Substitutions in a minibinder against a Schistocephalus solidus LIM zinc-binding domain-containing protein

Target sequence: MQTSIAMPDVCAKCGKPFTSGSILSALDKKWHPNCFNCVNCGSSLASQPFHVKDDVPYCPPCWTEKFQPKCSKCGKPIAPDEQYMTYKEKAYHKECFICHRCQGCLAGKQFCIKEGNFYCPECV

Starting binder sequence: MSKEEAIEIFLKLFEEYRKKGKSIDRAIGKAYDDLIAGEYGPVEVAGRYKMYFELMMIAYKYVEENQ

Structure prediction before any mutation:
Amino acid sequence: MQTSIAMPDVCAKCGKPFTSGSILSALDKKWHPNCFNCVNCGSSLASQPFHVKDDVPYCPPCWTEKFQPKCSKCGKPIAPDEQYMTYKEKAYHKECFICHRCQGCLAGKQFCIKEGNFYCPECV
Amino acid sequence: MSKEEAIEIFLKLFEEYRKKGKSIDRAIGKAYDDLIAGEYGPVEVAGRYKMYFELMMIAYKYVEENQ
């Protein structure tokens, strides 16, 4: 389907007008399908879901790898498909989100904070 | 927090970013980041990729229902 030419309906990447073929709408802009790409690896995002981080698009593999959190308790990375906890800008493996006194798991439970450590209510 | 509470907070953040002029996809990304930061309470994340796209689908459905 061919659209009527009106200024300035141009591709956000290459600046060229749309003459024929598909027009992709994303990020409040219009793109040729070959011009809407992951900022990290350059793969096309036209026919797959994408992630936006800091206002730029990433394909799922690049986003998953580039923004892998590290556990604030053990310092090791959290795997992409692993269930984990976040709290106050920090990430934790579920097995690392534990009471400082009794080492009981606190994931999904009430807890207290004392001197920067987590406690179950009975141990604080 | 409960999953329902997390979704409510996410949608509220999403709306705030939309009012500030962010596109749908940018508002999703920013609202997700704010939720995951855990400032509104602890968040249990089922998986980074999976949770992002579940919230994205919820946001698109929300936009469709409120046009």
């Amino acid at each position: 389907m061919q659209t009527s030419i009106a200024m300035p309906d141009v591709c956000a990447k290459c600046g060229k007008p749309f003459t024929s073929g598909s027009i992709l709408s994303a990020l409040d802009k219009k793109w040729h399908p070959n011009c809407f790409n992951c900022v990290n690896c350059g793969s096309s995002l036209a026919s797959q879901p994408f992630h936006v981080k800091d206002d730029v698009p990433y394909c799922p593999p690049c986003w998953t790898e580039k923004f892998q959190p590290k556990c604030s308790k053990c310092g090791k990375p959290i795997a992409p498909d692993e269930q984990y906890m976040t709290y106050k800008e920090k990430a934790y493996h579920k097995e690392c989100f534990i009471c400082h006194r009794c080492q009981g798991c606190l994931a999904g439970k009430q807890f207290c904070i004392k001197e920067g450590n987590f406690y179950c209510p009975e141990c604080v | 927090m409960s999953k329902e509470e997390a979704i409510e907070i996410f949608l509220k953040l999403f709306e705030e970013y939309r009012k500030k002029g962010k596109s749908i996809d940018r508002a999703i990304g920013k609202a997700y980041d704010d939720l995951i930061a855990g400032e509104y309470g602890p968040v249990e994340v089922a998986g980074r990729y999976k949770m992002y796209f579940e919230l994205m689908m919820i946001a698109y459905k929300y936009v469709e229902e409120n046009q």

The 67-residue binder meets the target across an extended site. Its short strand, V43 to V45, pairs with the target strand at Y84 to T86. Binder helix 3 lies against target P49 to V52 and the target helix bearing P60, W63 and T64, while binder K22 and R26, around the start of helix 2, reach target D55. All structures and binding outcomes here are model predictions, not experimental measurements. Below, residues belong to the binder unless assigned to the target.

Step 1. Against the starting design, D25->V with G29->A is predicted to give a poorer binder. D25 originally rests against target F50, and G29 grazes target V52. The variant cannot be placed reliably on the target, so its contacts offer no explanation and neither substitution can be singled out. Both are dropped.

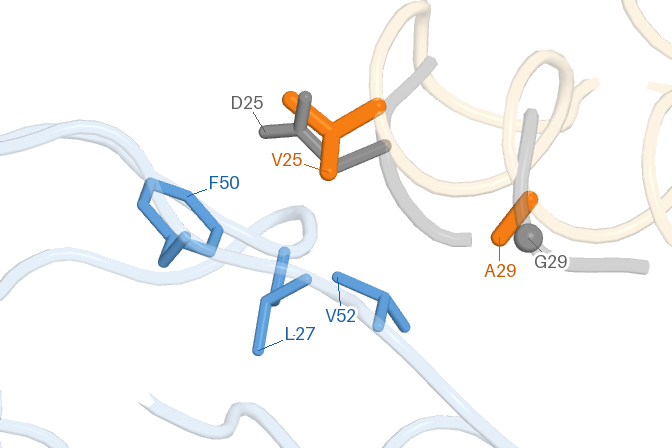
D25->V and G29->A, with old side chains in gray, new ones in orange, and target L27, F50 and V52 in blue. Dashes in these pictures mark polar contacts in a single prediction; only those that persist from model to model count as bonds in the text.

Step 2. With A46->F and G47->S, predicted affinity improves greatly. Both original loop residues only skim the target loop spanning P80 to Q83. F46 now lies against target Q83, while S47 remains marginal beside target P80 and D81. The aromatic ring plausibly covers surface that alanine cannot reach, although serine may also help by restricting the loop. Both enter the running best.

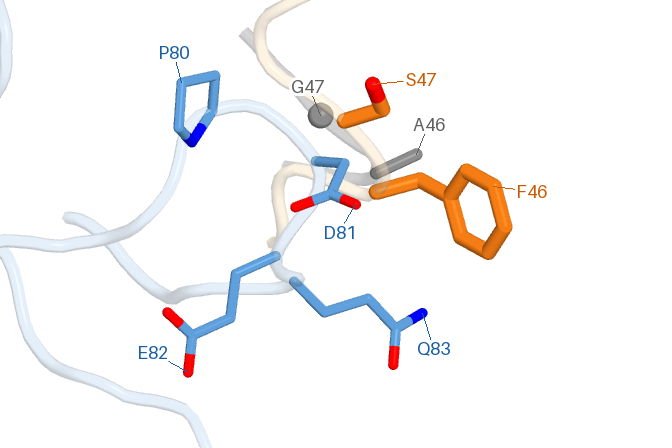
A46->F and G47->S beside target P80, D81, E82 and Q83.

Step 3. The K22->N variant's engagement with the target is expected to fade sharply. K22, in a loop, forms a salt bridge with target D55, whereas the shorter, neutral asparagine merely brushes target D28. K30 picks up a bridge to target D55, but R26 loses its hydrogen bond to that residue's backbone. Positive charge at position 22 itself appears to matter, and K22 stays.

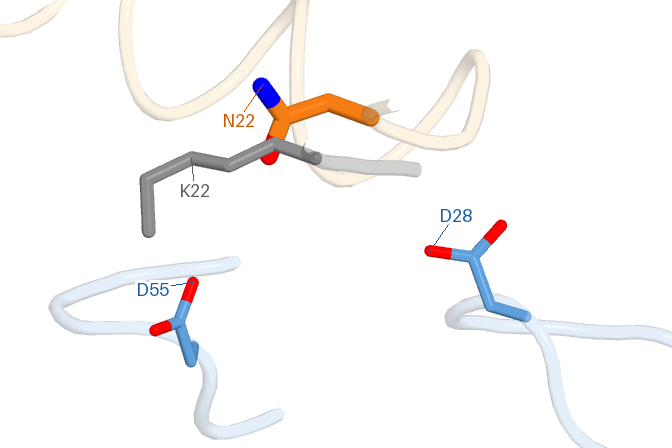
K22->N with target D28 and D55.

Step 4. Against the running best, V43->G with F53->L is predicted to leave a far poorer binder. V43 shares a backbone hydrogen bond with target T86, and F53 in helix 3 contacts target P49, F50, H51 and P60. No dependable binding arrangement emerges for the variant. Glycine may loosen the strand and leucine may fill the ring's space poorly, but the effects cannot be separated. Neither is kept.

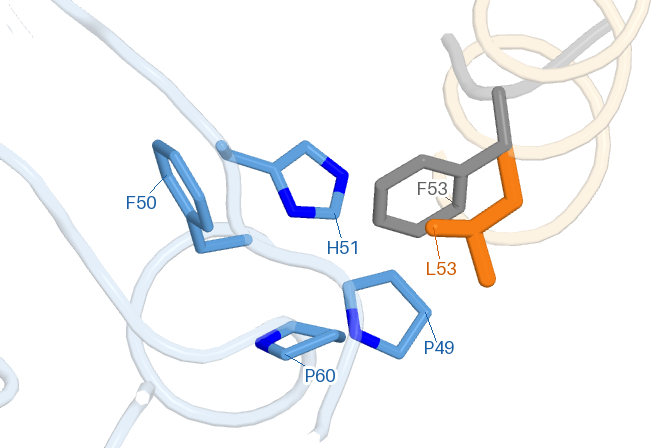
F53->L with target P49, F50, H51 and P60.

Step 5. With P42->D and V45->S, computed affinity worsens greatly. Beforehand, loop residue P42 nestles against target Y87 and F111, and V45 meets target Y84 through both packing and a backbone hydrogen bond. The variant's placement is uncertain. Polar side chains probably suit these aromatic neighbours poorly, and the pair is discarded.

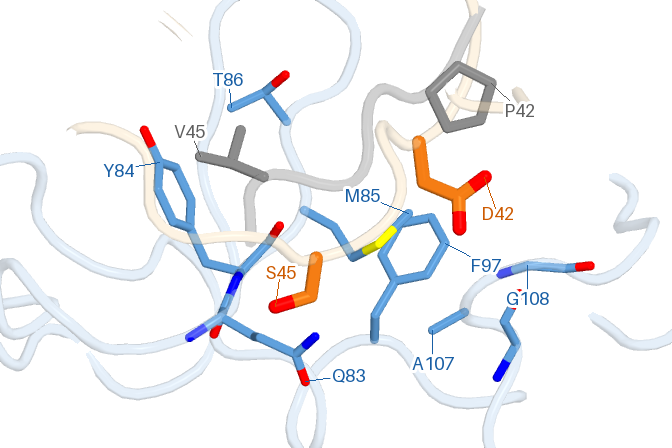
P42->D and V45->S, laid onto the earlier design's pose, with target residues including Y84, M85, T86 and F97.

Step 6. The E39->W variant's modelled engagement weakens. E39, in a loop, touches target K88 but sits near the like charge of target E89. Tryptophan contacts both and hydrogen-bonds to target E89, so the local contacts do not explain the loss. Farther away, R26 exchanges its hydrogen bond to the backbone of target D55 for salt bridges to target D28 and D55. The substitution is not retained.

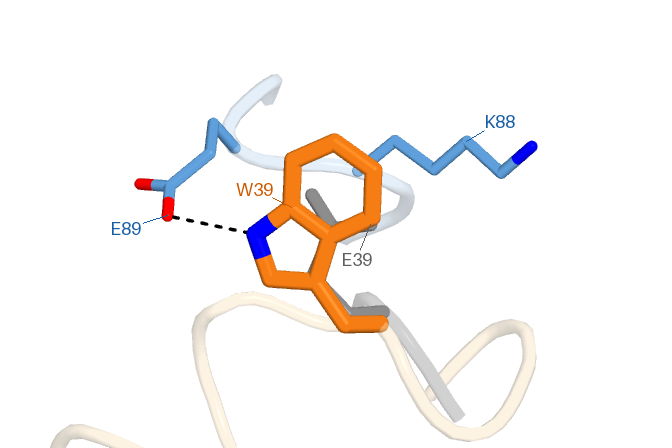
E39->W beside target K88 and E89.

Step 7. P42->H with Y52->F is predicted to make a much poorer binder than the running best. Y52 in helix 3 leans on target H51 and hydrogen-bonds to the backbone of target V52. Phenylalanine lacks the hydroxyl for that bond, and histidine may fit poorly where proline meets target Y87 and F111. With no reliable pose for the variant, both explanations remain tentative. The pair is dropped.

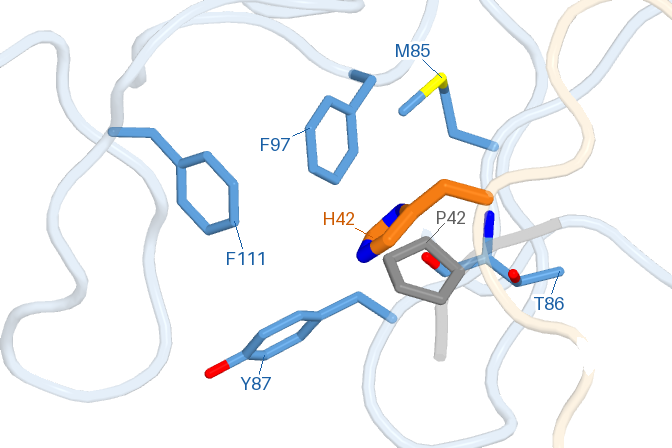
P42->H with target M85, T86, Y87, F97 and F111.

Step 8. With E39->K, predicted affinity improves. Lysine gives up the contact with target K88 but forms a salt bridge with target E89, turning a likely repulsion into an attraction. A37 also settles against target E89, while losing its backbone bond to target K88. Comparison with step 6 suggests that complementary charge serves this position better than bulk. K39 joins the running best.

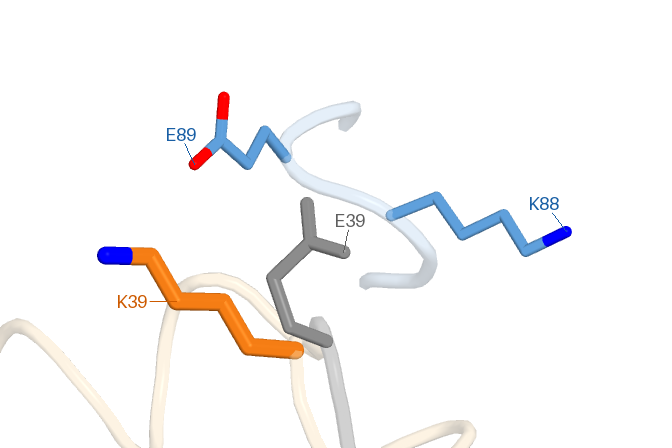
E39->K beside target K88 and E89.

Step 9. For K30->I with A37->M, engagement is expected to fall steeply. Both lie in helix 2. Isoleucine loses the faint contact of K30 with target D55, and methionine keeps alanine's backbone bond and packing with target E89. Elsewhere, the K22 salt bridge and the R26 hydrogen bond to target D55 disappear, as in step 3. These losses may contribute, despite new R26 salt bridges. Neither substitution is carried forward.

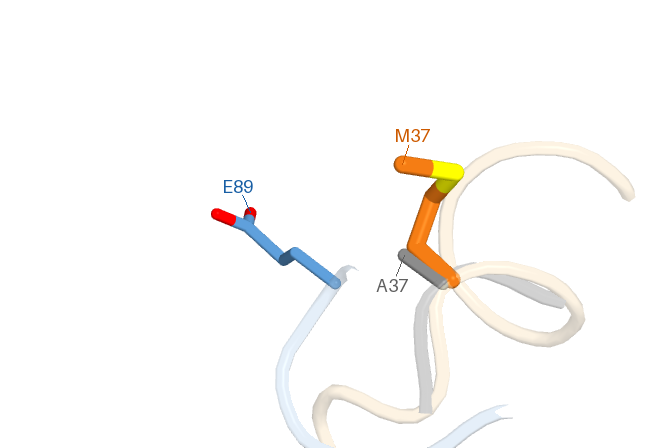
A37->M next to target E89.

Step 10. Against the running best, Y52->L is predicted to leave a far poorer binder. Leucine preserves tyrosine's contacts with target H51 and W63 but cannot make its hydrogen bond to the backbone of target V52. The K22 bridge to target D55 is also lost. Hydrophobic contact alone seems insufficient at position 52, and tyrosine stays.

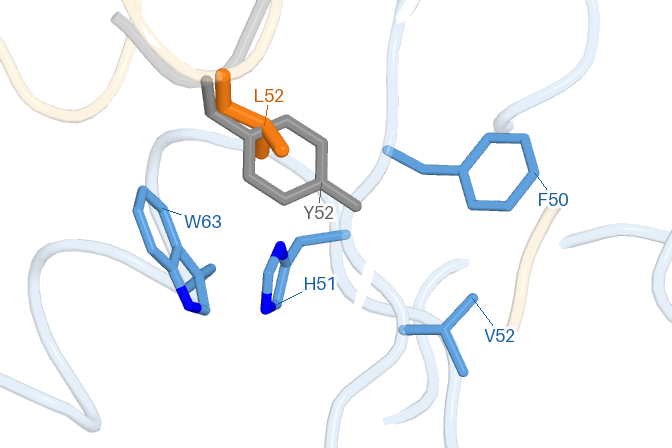
Y52->L with target F50, H51, V52 and W63.

Step 11. With F46->A and S47->G, computed affinity worsens greatly. This reverses step 2, removing the ring from target Q83 and leaving only glancing contacts with that target loop. A salt bridge gained between E44 and target K94 apparently fails to compensate. F46 and S47 are retained, their separate contributions still unresolved.

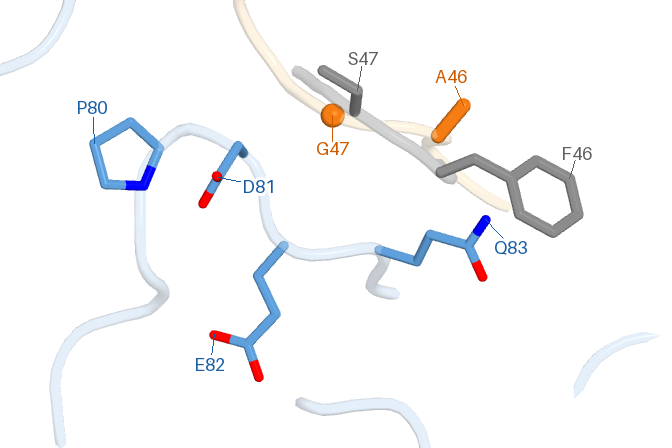
F46->A and S47->G beside target P80, D81, E82 and Q83.

Step 12. The F53->T variant's engagement is predicted to fade. Phenylalanine spans target P49, H51 and P60, whereas threonine scarcely reaches target H51. A small polar side chain probably cannot cover this patch of proline and histidine rings, and F53 is kept.

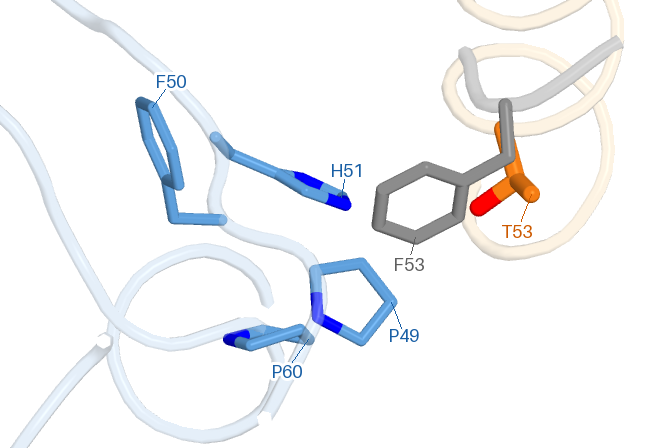
F53->T with target P49, F50, H51 and P60.

Step 13. E44->N with R48->N is predicted to yield a much poorer binder. Strand position 44 keeps its contact with target M85. R48 in helix 3 lies along target W63, T64, P69 and Y84 and hydrogen-bonds to the target backbone at T64 and F67; asparagine retains only the contact with target W63. Lost reach at position 48 is a plausible cause, though the lost charge at 44 may add to it. Both are rejected.

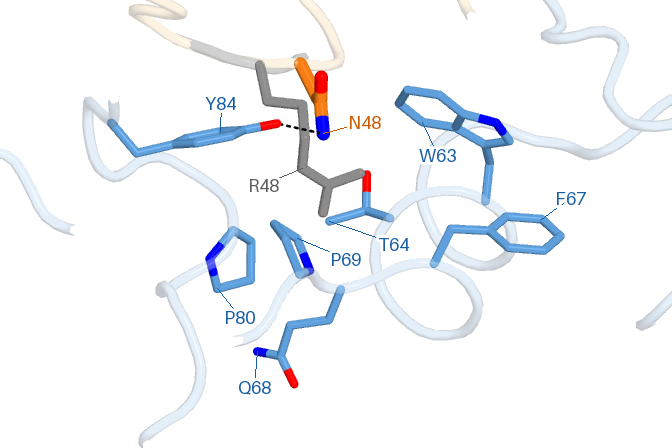
R48->N with target W63, T64, F67, Q68, P69, P80 and Y84.

Step 14. With V43->L and Y49->R, predicted affinity improves. Leucine maintains the strand's backbone bond to target T86. In helix 3, Y49 only grazes target P60, T64 and P80, and arginine is similarly peripheral beside target P80 and D81. Attraction to the acidic target D81 is possible, but the contacts do not clearly explain the gain or assign it to either substitution. Both enter the running best.

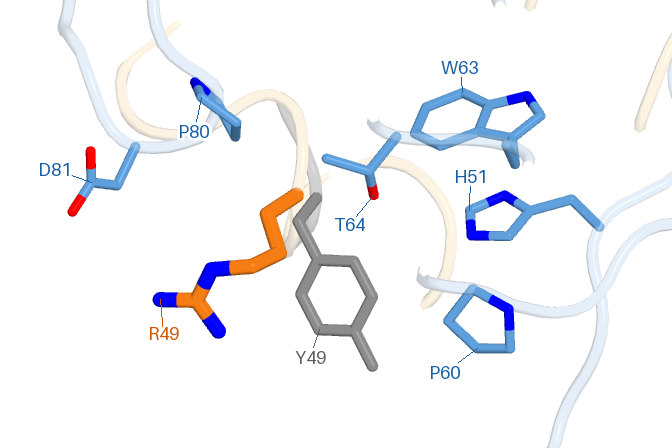
Y49->R with target H51, P60, W63, T64, P80 and D81.

Step 15. The L43->I variant's modelled engagement remains about steady. The backbone bond to target T86 persists, and R49 comes to rest against target D81 without evident benefit. A contact made through the main chain plausibly accommodates either aliphatic isomer. L43 stays.

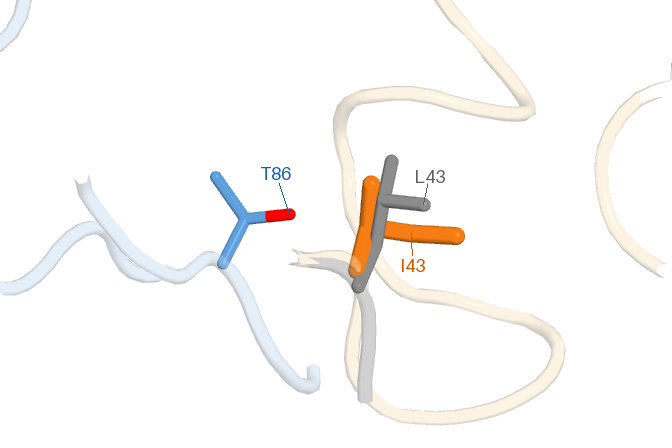
L43->I next to target T86.

Step 16. Against the running best, K22->R with R26->Q is predicted to leave binding essentially unchanged. Arginine at 22 preserves the salt bridge with target D55. Glutamine at 26 keeps the hydrogen bond to that residue's backbone and trades contact with target L27 for target V52. This fits a need for charge at 22, while a neutral donor seems able to serve at 26. The pair is not adopted.

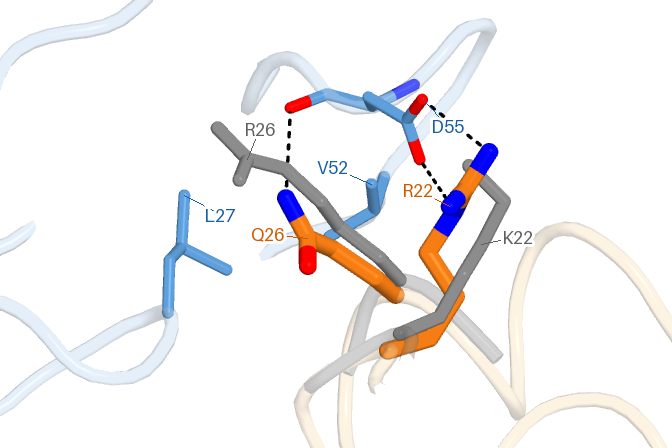
K22->R and R26->Q with target L27, V52 and D55.

Step 17. With P42->A, computed affinity is roughly maintained. Alanine touches target Y87 and F111 just as proline does, so the proline ring appears dispensable. A small nonpolar residue may suffice, although aspartate and histidine appear here only alongside other substitutions. P42 remains.

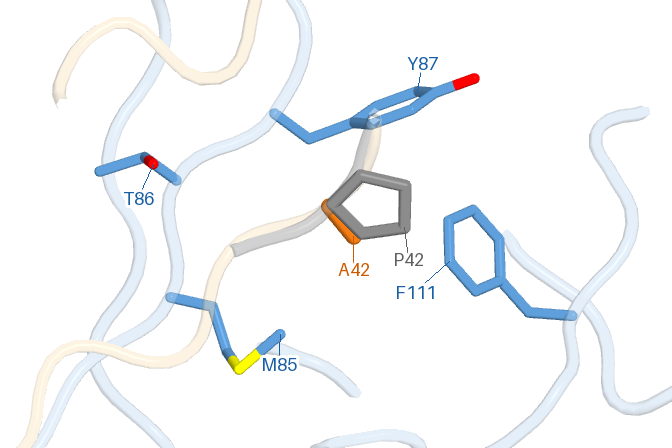
P42->A with target M85, T86, Y87 and F111.

Step 18. For V45->I with M57->S, engagement is expected to hold about level. Isoleucine reproduces valine's backbone bond and packing with target Y84, and position 57 in helix 3 has no persistent target contact in either form. S47 and R48 gain hydrogen bonds to the target backbone at P80 and I78, respectively, with no evident net effect. The running best is unchanged.

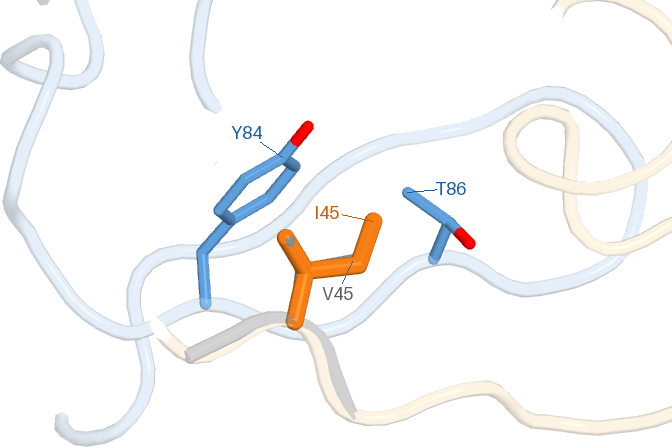
V45->I beside target Y84 and T86.

Step 19. Against the running best, R48->S is predicted to give a poorer binder. Serine keeps the backbone bond to target P80 and adds a side-chain hydrogen bond there. However, it loses arginine's contacts with target W63, T64, Q68, P69 and Y84, including the bond to the backbone of target T64. This isolated substitution supports the inference that arginine's reach matters, and R48 stays.

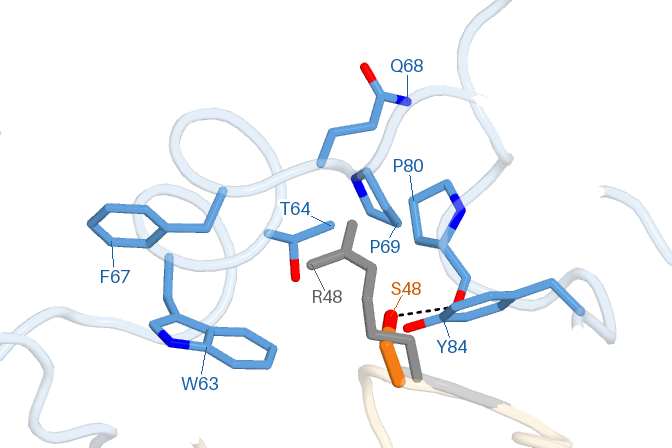
R48->S with target W63, T64, F67, Q68, P69, P80 and Y84.

The overall best design is that of step 14, carrying E39->K, V43->L, A46->F, G47->S and Y49->R. It is predicted to bind far better than the starting design, and its interface is modelled with confidence.

Final binder sequence: MSKEEAIEIFLKLFEEYRKKGKSIDRAIGKAYDDLIAGKYGPLEVFSRRKMYFELMMIAYKYVEENQ

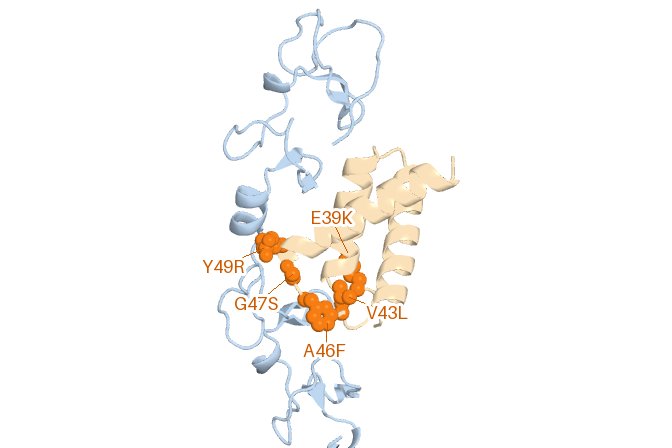
The whole final complex, with the target in pale blue, the binder in pale orange and side chains that differ from the start as orange spheres.

The predictions favor a binder whose strand pairs with target Y84 and T86, with leucine or isoleucine at 43 and valine or isoleucine at 45. Beside that strand, they favor proline or alanine at 42 against target Y87 and F111, and F46 together with S47 along the target loop from P80 to Q83. Helix 3 fares best with large side chains: R48 reaching across target W63, T64 and Y84, Y52 bonding to the backbone of target V52, and F53 covering target P49, H51 and P60. Positive charge is favored opposite target acids, with lysine or arginine at 22 for target D55 and lysine at 39 for target E89. R49 near target D81 is supported only as part of a paired substitution.

The predictions disfavor removing the charge at 22, placing glutamate or tryptophan at 39, shortening 48 or 53, replacing Y52 with a purely hydrophobic residue, and returning 46 and 47 to alanine and glycine. Glycine or polar residues at the nonpolar positions in and beside the strand also look unfavorable, though that evidence comes only from paired substitutions. Added hydrogen bonds or salt bridges do not by themselves ensure better predicted binding, particularly when established contacts are lost in exchange.